The target is a DUF7832 domain-containing protein from Alcaligenes: MKTHTDPVKYDAVDWHVGGDYPSDLGPQGGRTHIGMYLAWLVEKGLLANAFMDRYPNEVRQCRDHMIKGSQLLQECCDDVLVSEDMSEQGKAFSDFYYDELYLDDYVDTLDDEVLPSIYHVPDDWDSYETLRPVLEQRYQHWRQEQGLDD

The starting antibody Fv, numbered sequentially along each chain, is: VH: EVQLVQSGAEVKKPGESLKISCKGSGYTSRNDIIGWVRQMPGKGLEWMGDILIFFNNTTYSEKFKVQVTISADKSISTAYLQWSSLKASDTAMYYCARIDKQLWEGGAQVLAYWGQGTLVTVSS VL: DIVMTQTPLSLSVTPGQPASISCRSSQSLLYSGTINMLHWYLQKPGQSPQLLIYKASNRASGVPDRFSGSGSGTDFTLKISRVEAEDVGVYYCSQSLTVPITFGQGTKVEIK

Modelled complex:
Amino acid sequence: MKTHTDPVKYDAVDWHVGGDYPSDLGPQGGRTHIGMYLAWLVEKGLLANAFMDRYPNEVRQCRDHMIKGSQLLQECCDDVLVSEDMSEQGKAFSDFYYDELYLDDYVDTLDDEVLPSIYHVPDDWDSYETLRPVLEQRYQHWRQEQGLDD
Amino acid sequence: EVQLVQSGAEVKKPGESLKISCKGSGYTSRNDIIGWVRQMPGKGLEWMGDILIFFNNTTYSEKFKVQVTISADKSISTAYLQWSSLKASDTAMYYCARIDKQLWEGGAQVLAYWGQGTLVTVSS
Amino acid sequence: DIVMTQTPLSLSVTPGQPASISCRSSQSLLYSGTINMLHWYLQKPGQSPQLLIYKASNRASGVPDRFSGSGSGTDFTLKISRVEAEDVGVYYCSQSLTVPITFGQGTKVEIK
Repeated sequence: MKTHTDPVKYDAVDWHVGGDYPSDLGPQGGRTHIGMYLAWLVEKGLLANAFMDRYPNEVRQCRDHMIKGSQLLQECCDDVLVSEDMSEQGKAFSDFYYDELYLDDYVDTLDDEVLPSIYHVPDDWDSYETLRPVLEQRYQHWRQEQGLDD
Repeated sequence: EVQLVQSGAEVKKPGESLKISCKGSGYTSRNDIIGWVRQMPGKGLEWMGDILIFFNNTTYSEKFKVQVTISADKSISTAYLQWSSLKASDTAMYYCARIDKQLWEGGAQVLAYWGQGTLVTVSS
Repeated sequence: DIVMTQTPLSLSVTPGQPASISCRSSQSLLYSGTINMLHWYLQKPGQSPQLLIYKASNRASGVPDRFSGSGSGTDFTLKISRVEAEDVGVYYCSQSLTVPITFGQGTKVEIK
């Protein structure tokens, strides 16, 4: 059976920071890729109502680009990307997309041969705006395949 | 379901190099974490380290850190354990195991799925 | 490193009788004061280890309900309510609170 337990953990900062994680970065380098996905979920309205009711100011600030998705992840999500914080639609899309395609899209879009590692991608809104159209295209294509209106 | 399939048994001499593999088969997340465990003949289990495959990010037991290299090829969902110079004391069974990310709490996690093991025999 | 100590190291059981295995850690395995990072594995003869119990008391998928785990902090117990022939093998406790992950010495369970 496809789904068996809630919540589902898609990613966590603790999975990255340790071992051979770059010594010149703090935990922030592990937040960047997760935070950009979270920021996109905010902008698409794909968060759970309970999450938005609990953190209304932080969600609005992230939508308005006043705080980064990495900051929302740290302050409101305990550095874990989890399905419980997503809407039904956000969960369904993330089940399809996150582990199988998102990380490749992130790398293909934002990695640069001059960066020491993928963790060194700048955590800024210019990088997010480069990634956002890719996420949007993936989401619209998925919705079409599912027979959903948009 | 997903299985971990390890490379076949090896018979080597001291001083030779070796690289063994652990491949995920079936539906495998590219963001998997694979651990390596040694079992010396007649002995218990020893955790050697793990790797987050997509990011090639490894964590080592201090005991094994200078003795082996853990690596991965994400394009084929495969983790590796490698020696540059084998010793007779490296004779053991080596297992890979997938860490269950859904049970993750704190720093170290549960080894939920295990490969079939690779027997490495090092003799002169 | 957290030292895991199992007792007994060997257990010979008449089929249908209960068995109990103790595991003691050198320090508390509580994470956030509530979650015991203690797990049990079974290695049947000639096989890879398999997960039986995670977080002290939760049975892994497909594990019969005759297996139960209990305990907290530093003292843990695995119980088999009625040992069957398929339960023979070596049982290991393991902690995953801190790196390195460590295992007990193992308890060999045999049918007499």

All structures, and all verdicts on whether binding rises, falls or holds, are computed rather than measured.

Round 1. Heavy Arg30 forms a salt bridge with target Asp104. True or false: Arg30→Tyr strengthens binding.

Result: False; predicted binding gets far weaker, and the starting design remains the current lead. The variant cannot be placed reliably on the target. A neutral ring probably cannot replace a positive charge beside this acidic helix.

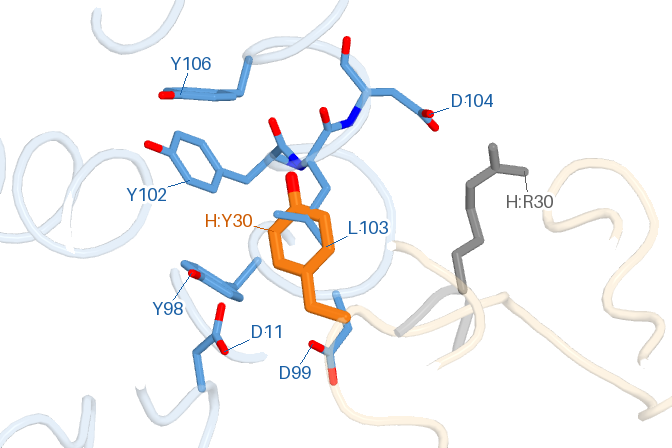
Heavy Arg30→Tyr overlaid on the earlier pose, with the old side chain gray, the new one orange and target residues, including Asp99, Leu103 and Asp104, blue. Here and below, any dashes link polar atoms that lie close in one sampled model; only those that persist from model to model count as bonds in the text.

Round 2. Heavy Thr58 hydrogen-bonds to target Asp20, while heavy Gly107 has no stable contact. If Thr58→Ile/Gly107→Thr were built, would it beat the current lead?

Result: Most likely, yes; it is predicted to bind better and becomes the lead. Heavy Ile58 holds target Asp20 through its backbone, heavy Thr107 grazes target Asp14, and heavy Asn57 loses a hydrogen bond to target Tyr21. This round alone cannot assign the credit.

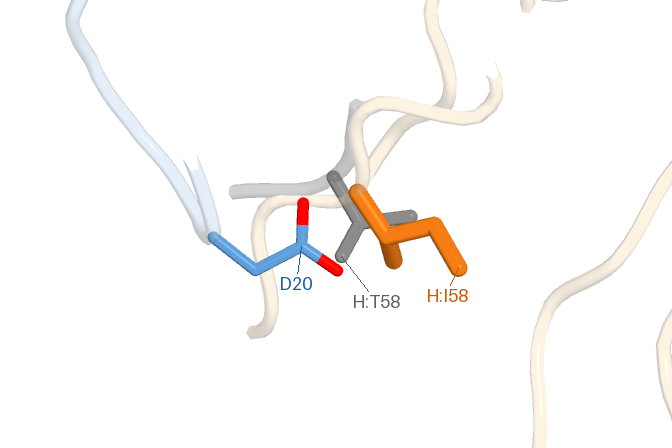
Heavy Thr58→Ile beside target Asp20.

Round 3. Heavy Thr59 rests against target Gly19 and hydrogen-bonds to its backbone. Does Thr59→Leu weaken or strengthen the association?

Result: It weakens the modelled association and is dropped. Leucine still touches target Gly19, but the hydrogen bond is gone. This stretch of backbone may prefer a small polar neighbour.

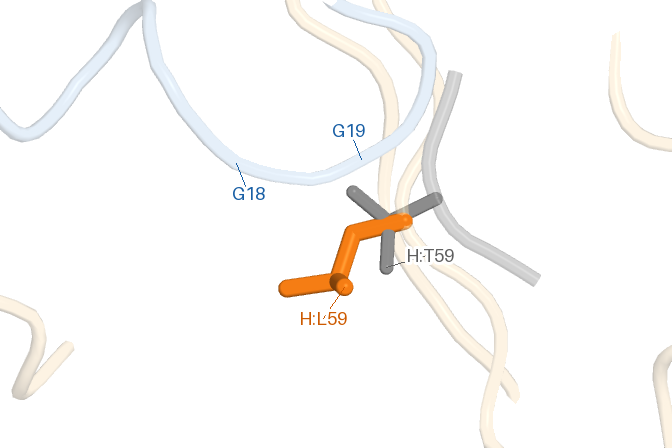
Heavy Thr59→Leu beside target Gly18 and Gly19.

Round 4. Heavy Ile58 bonds to target Asp20 using only its backbone. Is the reversion Ile58→Thr deleterious to binding?

Result: No, it is predicted to be neutral, and the lead keeps isoleucine. Both residues make the same backbone pairing with target Asp20, which may explain the tie. The gain in round 2 therefore probably comes from heavy Gly107→Thr.

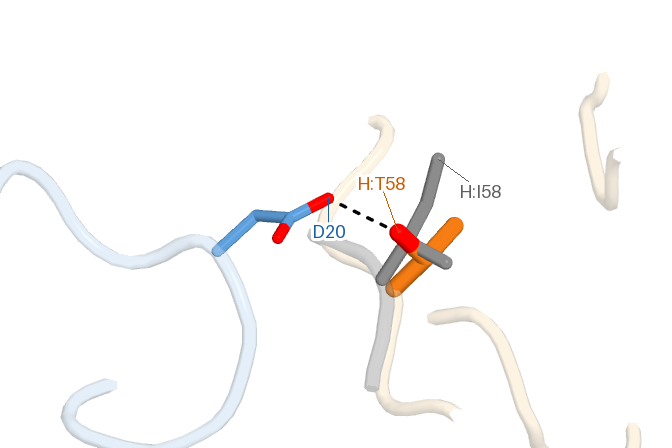
Heavy Ile58→Thr beside target Asp20.

Round 5. Heavy Asn56 only brushes target Asp20. True or false: Asn56→Glu strengthens binding.

Result: False; computed binding is essentially unchanged, and the lead stands. Glutamate stays just as peripheral, which is probably why its charge is tolerated. A salt bridge appears between heavy Lys101 and target Asp99, with no net benefit.

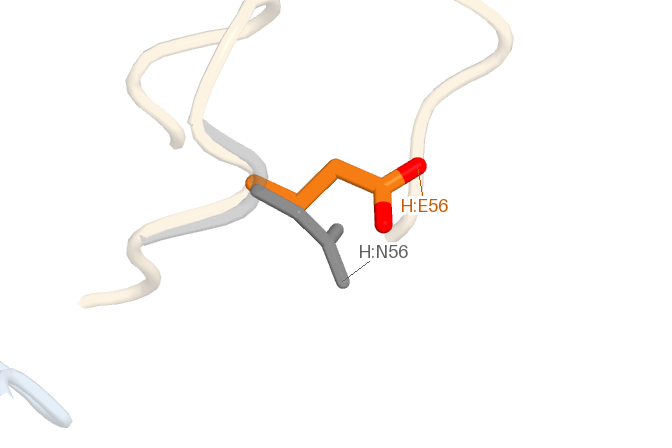
Heavy Asn56→Glu, with no target residue near enough to draw.

Round 6. Heavy Glu105 makes only glancing contact with target Lys9 in the current lead. Would a Glu105→Tyr variant bind better?

Result: Probably not; it is expected to fall short and is set aside. Tyrosine also skims target Lys9. Heavy Lys101 gains a salt bridge to target Asp99, but heavy Asn31 loses its hydrogen bond there, and heavy Gln102 stops packing against target Lys9. The lost negative charge may matter, since the glutamate pairs with that lysine in the starting design.

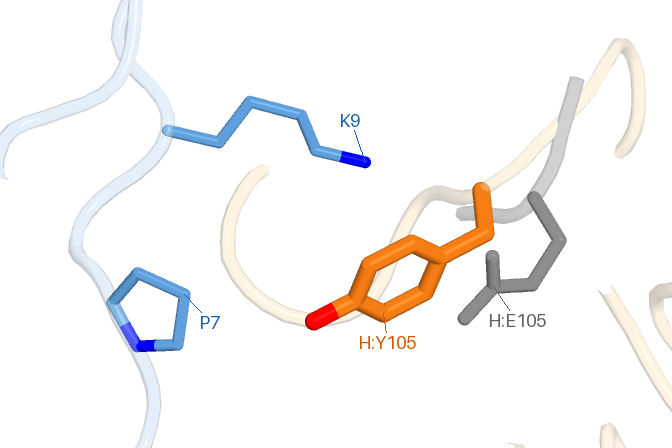
Heavy Glu105→Tyr near target Pro7 and Lys9.

Round 7. Heavy Phe55 nestles among target His16, His33, Leu103, Ile118 and Tyr119. Does Phe55→Thr weaken or strengthen the association?

Result: It greatly weakens the predicted association, so the lead is unchanged. No dependable pose emerges. Threonine is probably too small and polar for this pocket of rings and hydrophobic side chains.

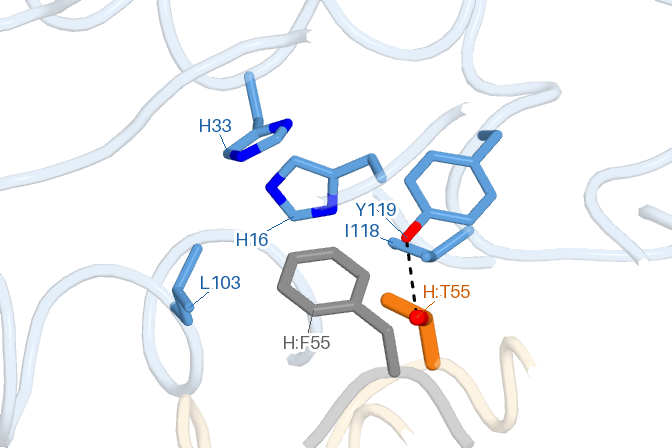
Heavy Phe55→Thr among target His16, His33, Leu103, Ile118 and Tyr119.

Round 8. Heavy Thr28 just reaches target Glu100, and heavy Phe55 occupies its pocket. Is Thr28→Val/Phe55→Ile deleterious to binding?

Result: Yes, severely so in the prediction, and neither mutation is kept. The pose is again uncertain. The two effects cannot be separated, but together with round 7 this suggests that the pocket needs an aromatic ring's size and shape as well as hydrophobicity.

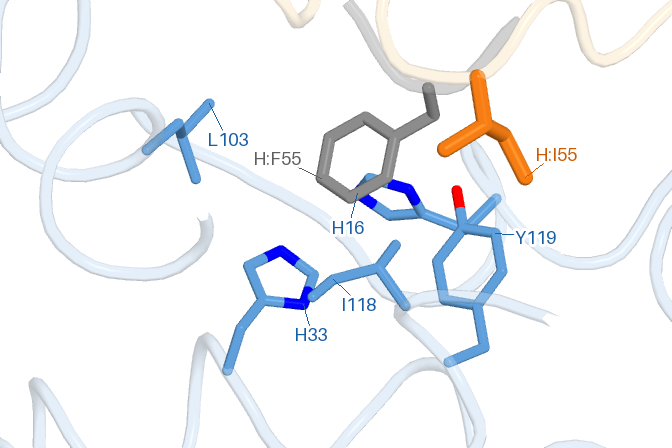
Heavy Phe55→Ile among target His16, His33, Leu103, Ile118 and Tyr119.

Round 9. Heavy Lys101, in CDR-H3, lies against target Trp15. True or false: Lys101→Leu strengthens binding.

Result: True, predicted binding improves, and this becomes the lead. Leucine keeps the contact, plausibly suiting the indole ring without the cost of partly burying a charge. Heavy Thr28 and Arg30 now press against target Glu100, and the arginine gains a backbone hydrogen bond to target Asp99. Heavy Asn31 loses its bond to that aspartate, and heavy Gln102 leaves target Val8.

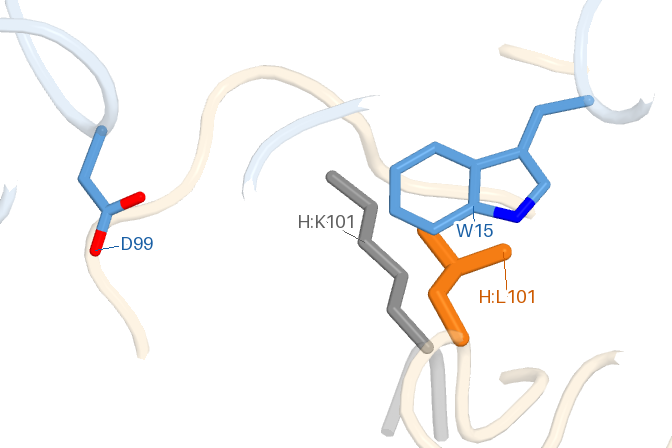
Heavy Lys101→Leu beside target Trp15 and Asp99.

Round 10. Heavy Phe55 sits in its pocket, while heavy Trp104 touches target Asp14 and Trp15 and bonds through its backbone to target Lys9. If Phe55→Thr/Trp104→Leu were built, would it beat the current lead?

Result: Probably not; it is predicted to fall far short and is discarded. The complex has no trustworthy arrangement. Heavy Phe55→Thr does similar damage alone, so little can be learned about the leucine.

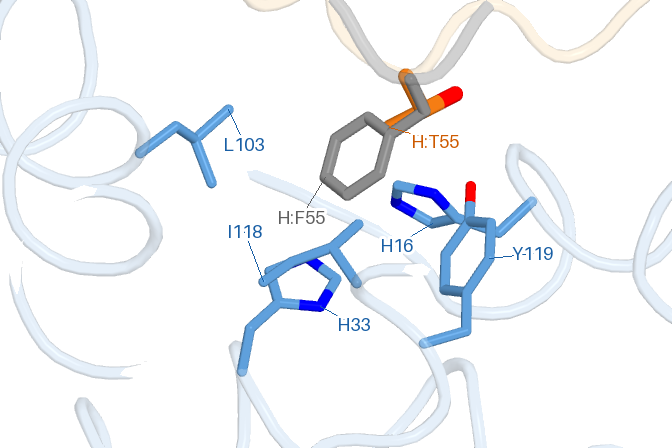
Heavy Phe55→Thr overlaid on the earlier pose, among target His16, His33, Leu103, Ile118 and Tyr119.

Round 11. Heavy Phe55 and Trp104 start from those same contacts. Does Phe55→Trp/Trp104→Met weaken or strengthen the association?

Result: It strengthens the computed association, and both mutations join the lead. Heavy Trp55 keeps the pocket contacts except target Leu103. Heavy Met104 retains target Lys9 and Trp15, while heavy Thr107 takes over the packing against target Asp14. Heavy Glu105 loses a salt bridge to target Lys9. The larger ring may fill the pocket better, but either mutation could be responsible.

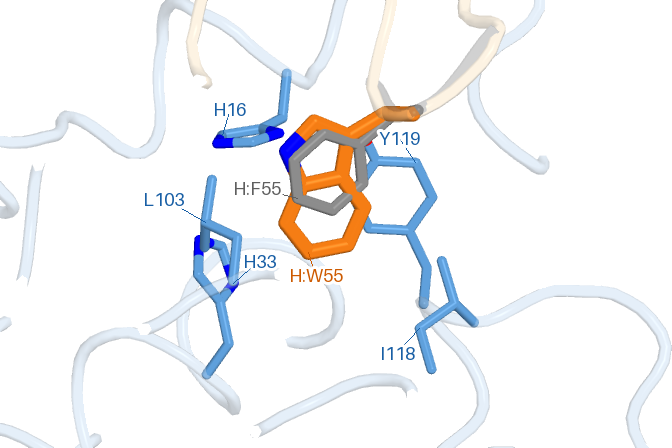
Heavy Phe55→Trp among target His16, His33, Leu103, Ile118 and Tyr119.

Round 12. Heavy Leu52 leans on target His16, and heavy Leu101 on target Trp15. Is Leu52→Asn/Leu101→Tyr deleterious to binding?

Result: Yes, it is predicted to be highly deleterious, and both leucines stay. Heavy Tyr101 still meets target Trp15, but heavy Asn52 only grazes that ring and gives up target His16. Heavy Arg30 loses target Glu100, and heavy Asn31 its hydrogen bond to target Asp11. Lost hydrophobic packing, crowding by tyrosine or both may be at work.

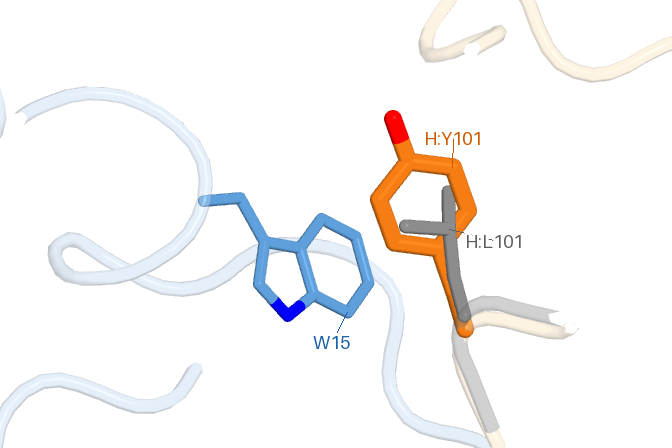
Heavy Leu101→Tyr beside target Trp15.

Round 13. Heavy Phe54 covers target Leu103, Asp104 and Val107, and heavy Ile58 pairs with the backbone of target Asp20. True or false: Phe54→Ala/Ile58→Glu strengthens binding.

Result: False; modelled binding gets much weaker, and the lead holds. Alanine makes no lasting contact, while glutamate keeps the backbone pairing but puts a like charge near target Asp20. The pose shifts, costing heavy Arg30, Asn31 and Asn57 contacts. Lost packing and repulsion are both plausible causes.

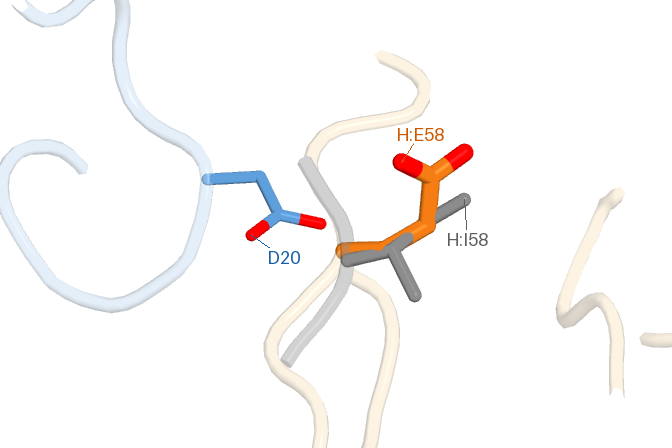
Heavy Ile58→Glu beside target Asp20.

Round 14. Heavy Ser29 touches target Asp99, and heavy Phe54 lies on the helix around target Leu103. Would a Ser29→Asp/Phe54→Pro variant outdo the current lead?

Result: Probably not; its expected binding is far weaker, and it is dropped. The new aspartate faces the like charge of target Asp99, and proline reaches only target Leu103. The binder moves, and heavy Arg30 and Asn31 lose contacts. Again, repulsion and a missing ring could each contribute.

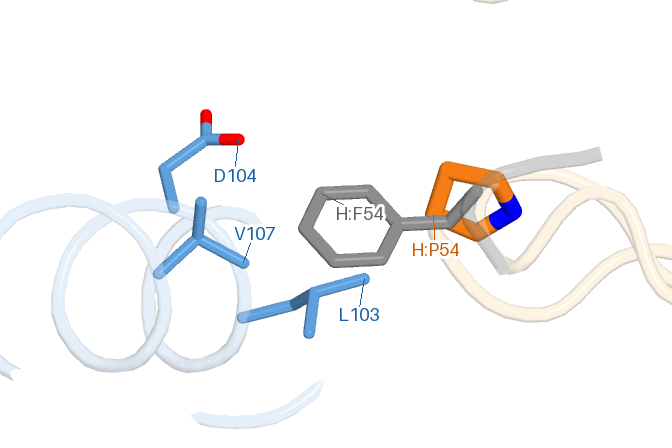
Heavy Phe54→Pro beside target Leu103, Asp104 and Val107.

Round 15. In the current lead, heavy Thr59 touches target Gly19 without a hydrogen bond. Does Thr59→Asn weaken or strengthen the association?

Result: It is predicted to do neither, so threonine stays. Asparagine keeps the contact, and heavy Asn57 regains its bond to the backbone of target Tyr21. Compared with leucine in round 3, this suggests that polarity matters more here than one particular hydrogen bond.

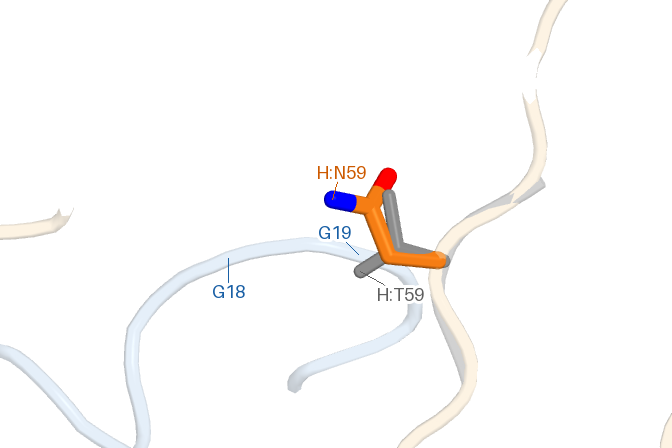
Heavy Thr59→Asn beside target Gly18 and Gly19.

The best design is the round 11 lead, predicted to bind far better than the start, with a confidently modelled interface. It carries heavy Phe55→Trp/Thr58→Ile/Lys101→Leu/Trp104→Met/Gly107→Thr.

Its sequence is: VH: EVQLVQSGAEVKKPGESLKISCKGSGYTSRNDIIGWVRQMPGKGLEWMGDILIFWNNITYSEKFKVQVTISADKSISTAYLQWSSLKASDTAMYYCARIDLQLMEGTAQVLAYWGQGTLVTVSS VL: DIVMTQTPLSLSVTPGQPASISCRSSQSLLYSGTINMLHWYLQKPGQSPQLLIYKASNRASGVPDRFSGSGSGTDFTLKISRVEAEDVGVYYCSQSLTVPITFGQGTKVEIK

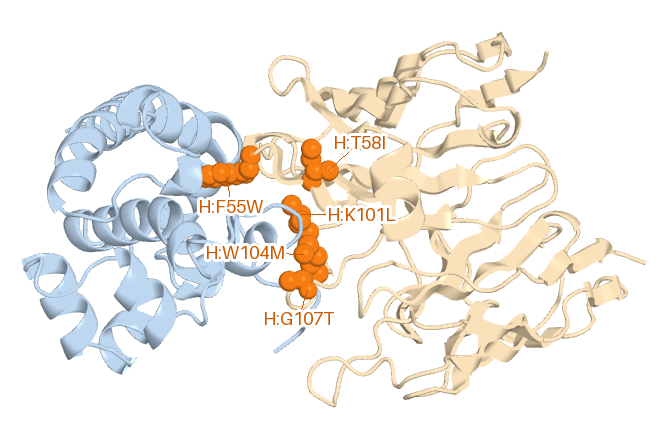
The final complex, with the target pale blue, the binder pale orange and side chains that differ from the start as orange spheres.

Against this target, the predictions favor an interface carried by the heavy chain loops. The clearest preferences are a large aromatic at heavy 55, in the pocket around target His16 and Tyr119, and arginine at heavy 30, opposite target Asp104. Leucine is favored over lysine at heavy 101, against target Trp15, and threonine probably over glycine at heavy 107, beside target Asp14. Paired mutations suggest, less firmly, an aromatic at heavy 54, a hydrophobic residue at heavy 52 and room for methionine at heavy 104.

At the edges, the predictions favor a small polar residue at heavy 59 and glutamate over tyrosine at heavy 105, while heavy 58 accepts threonine or isoleucine and heavy 56 asparagine or glutamate. They argue against replacing the rings at heavy 54 and 55 with smaller side chains and, more tentatively, against acids at heavy 29 and 58, which face target Asp99 and Asp20.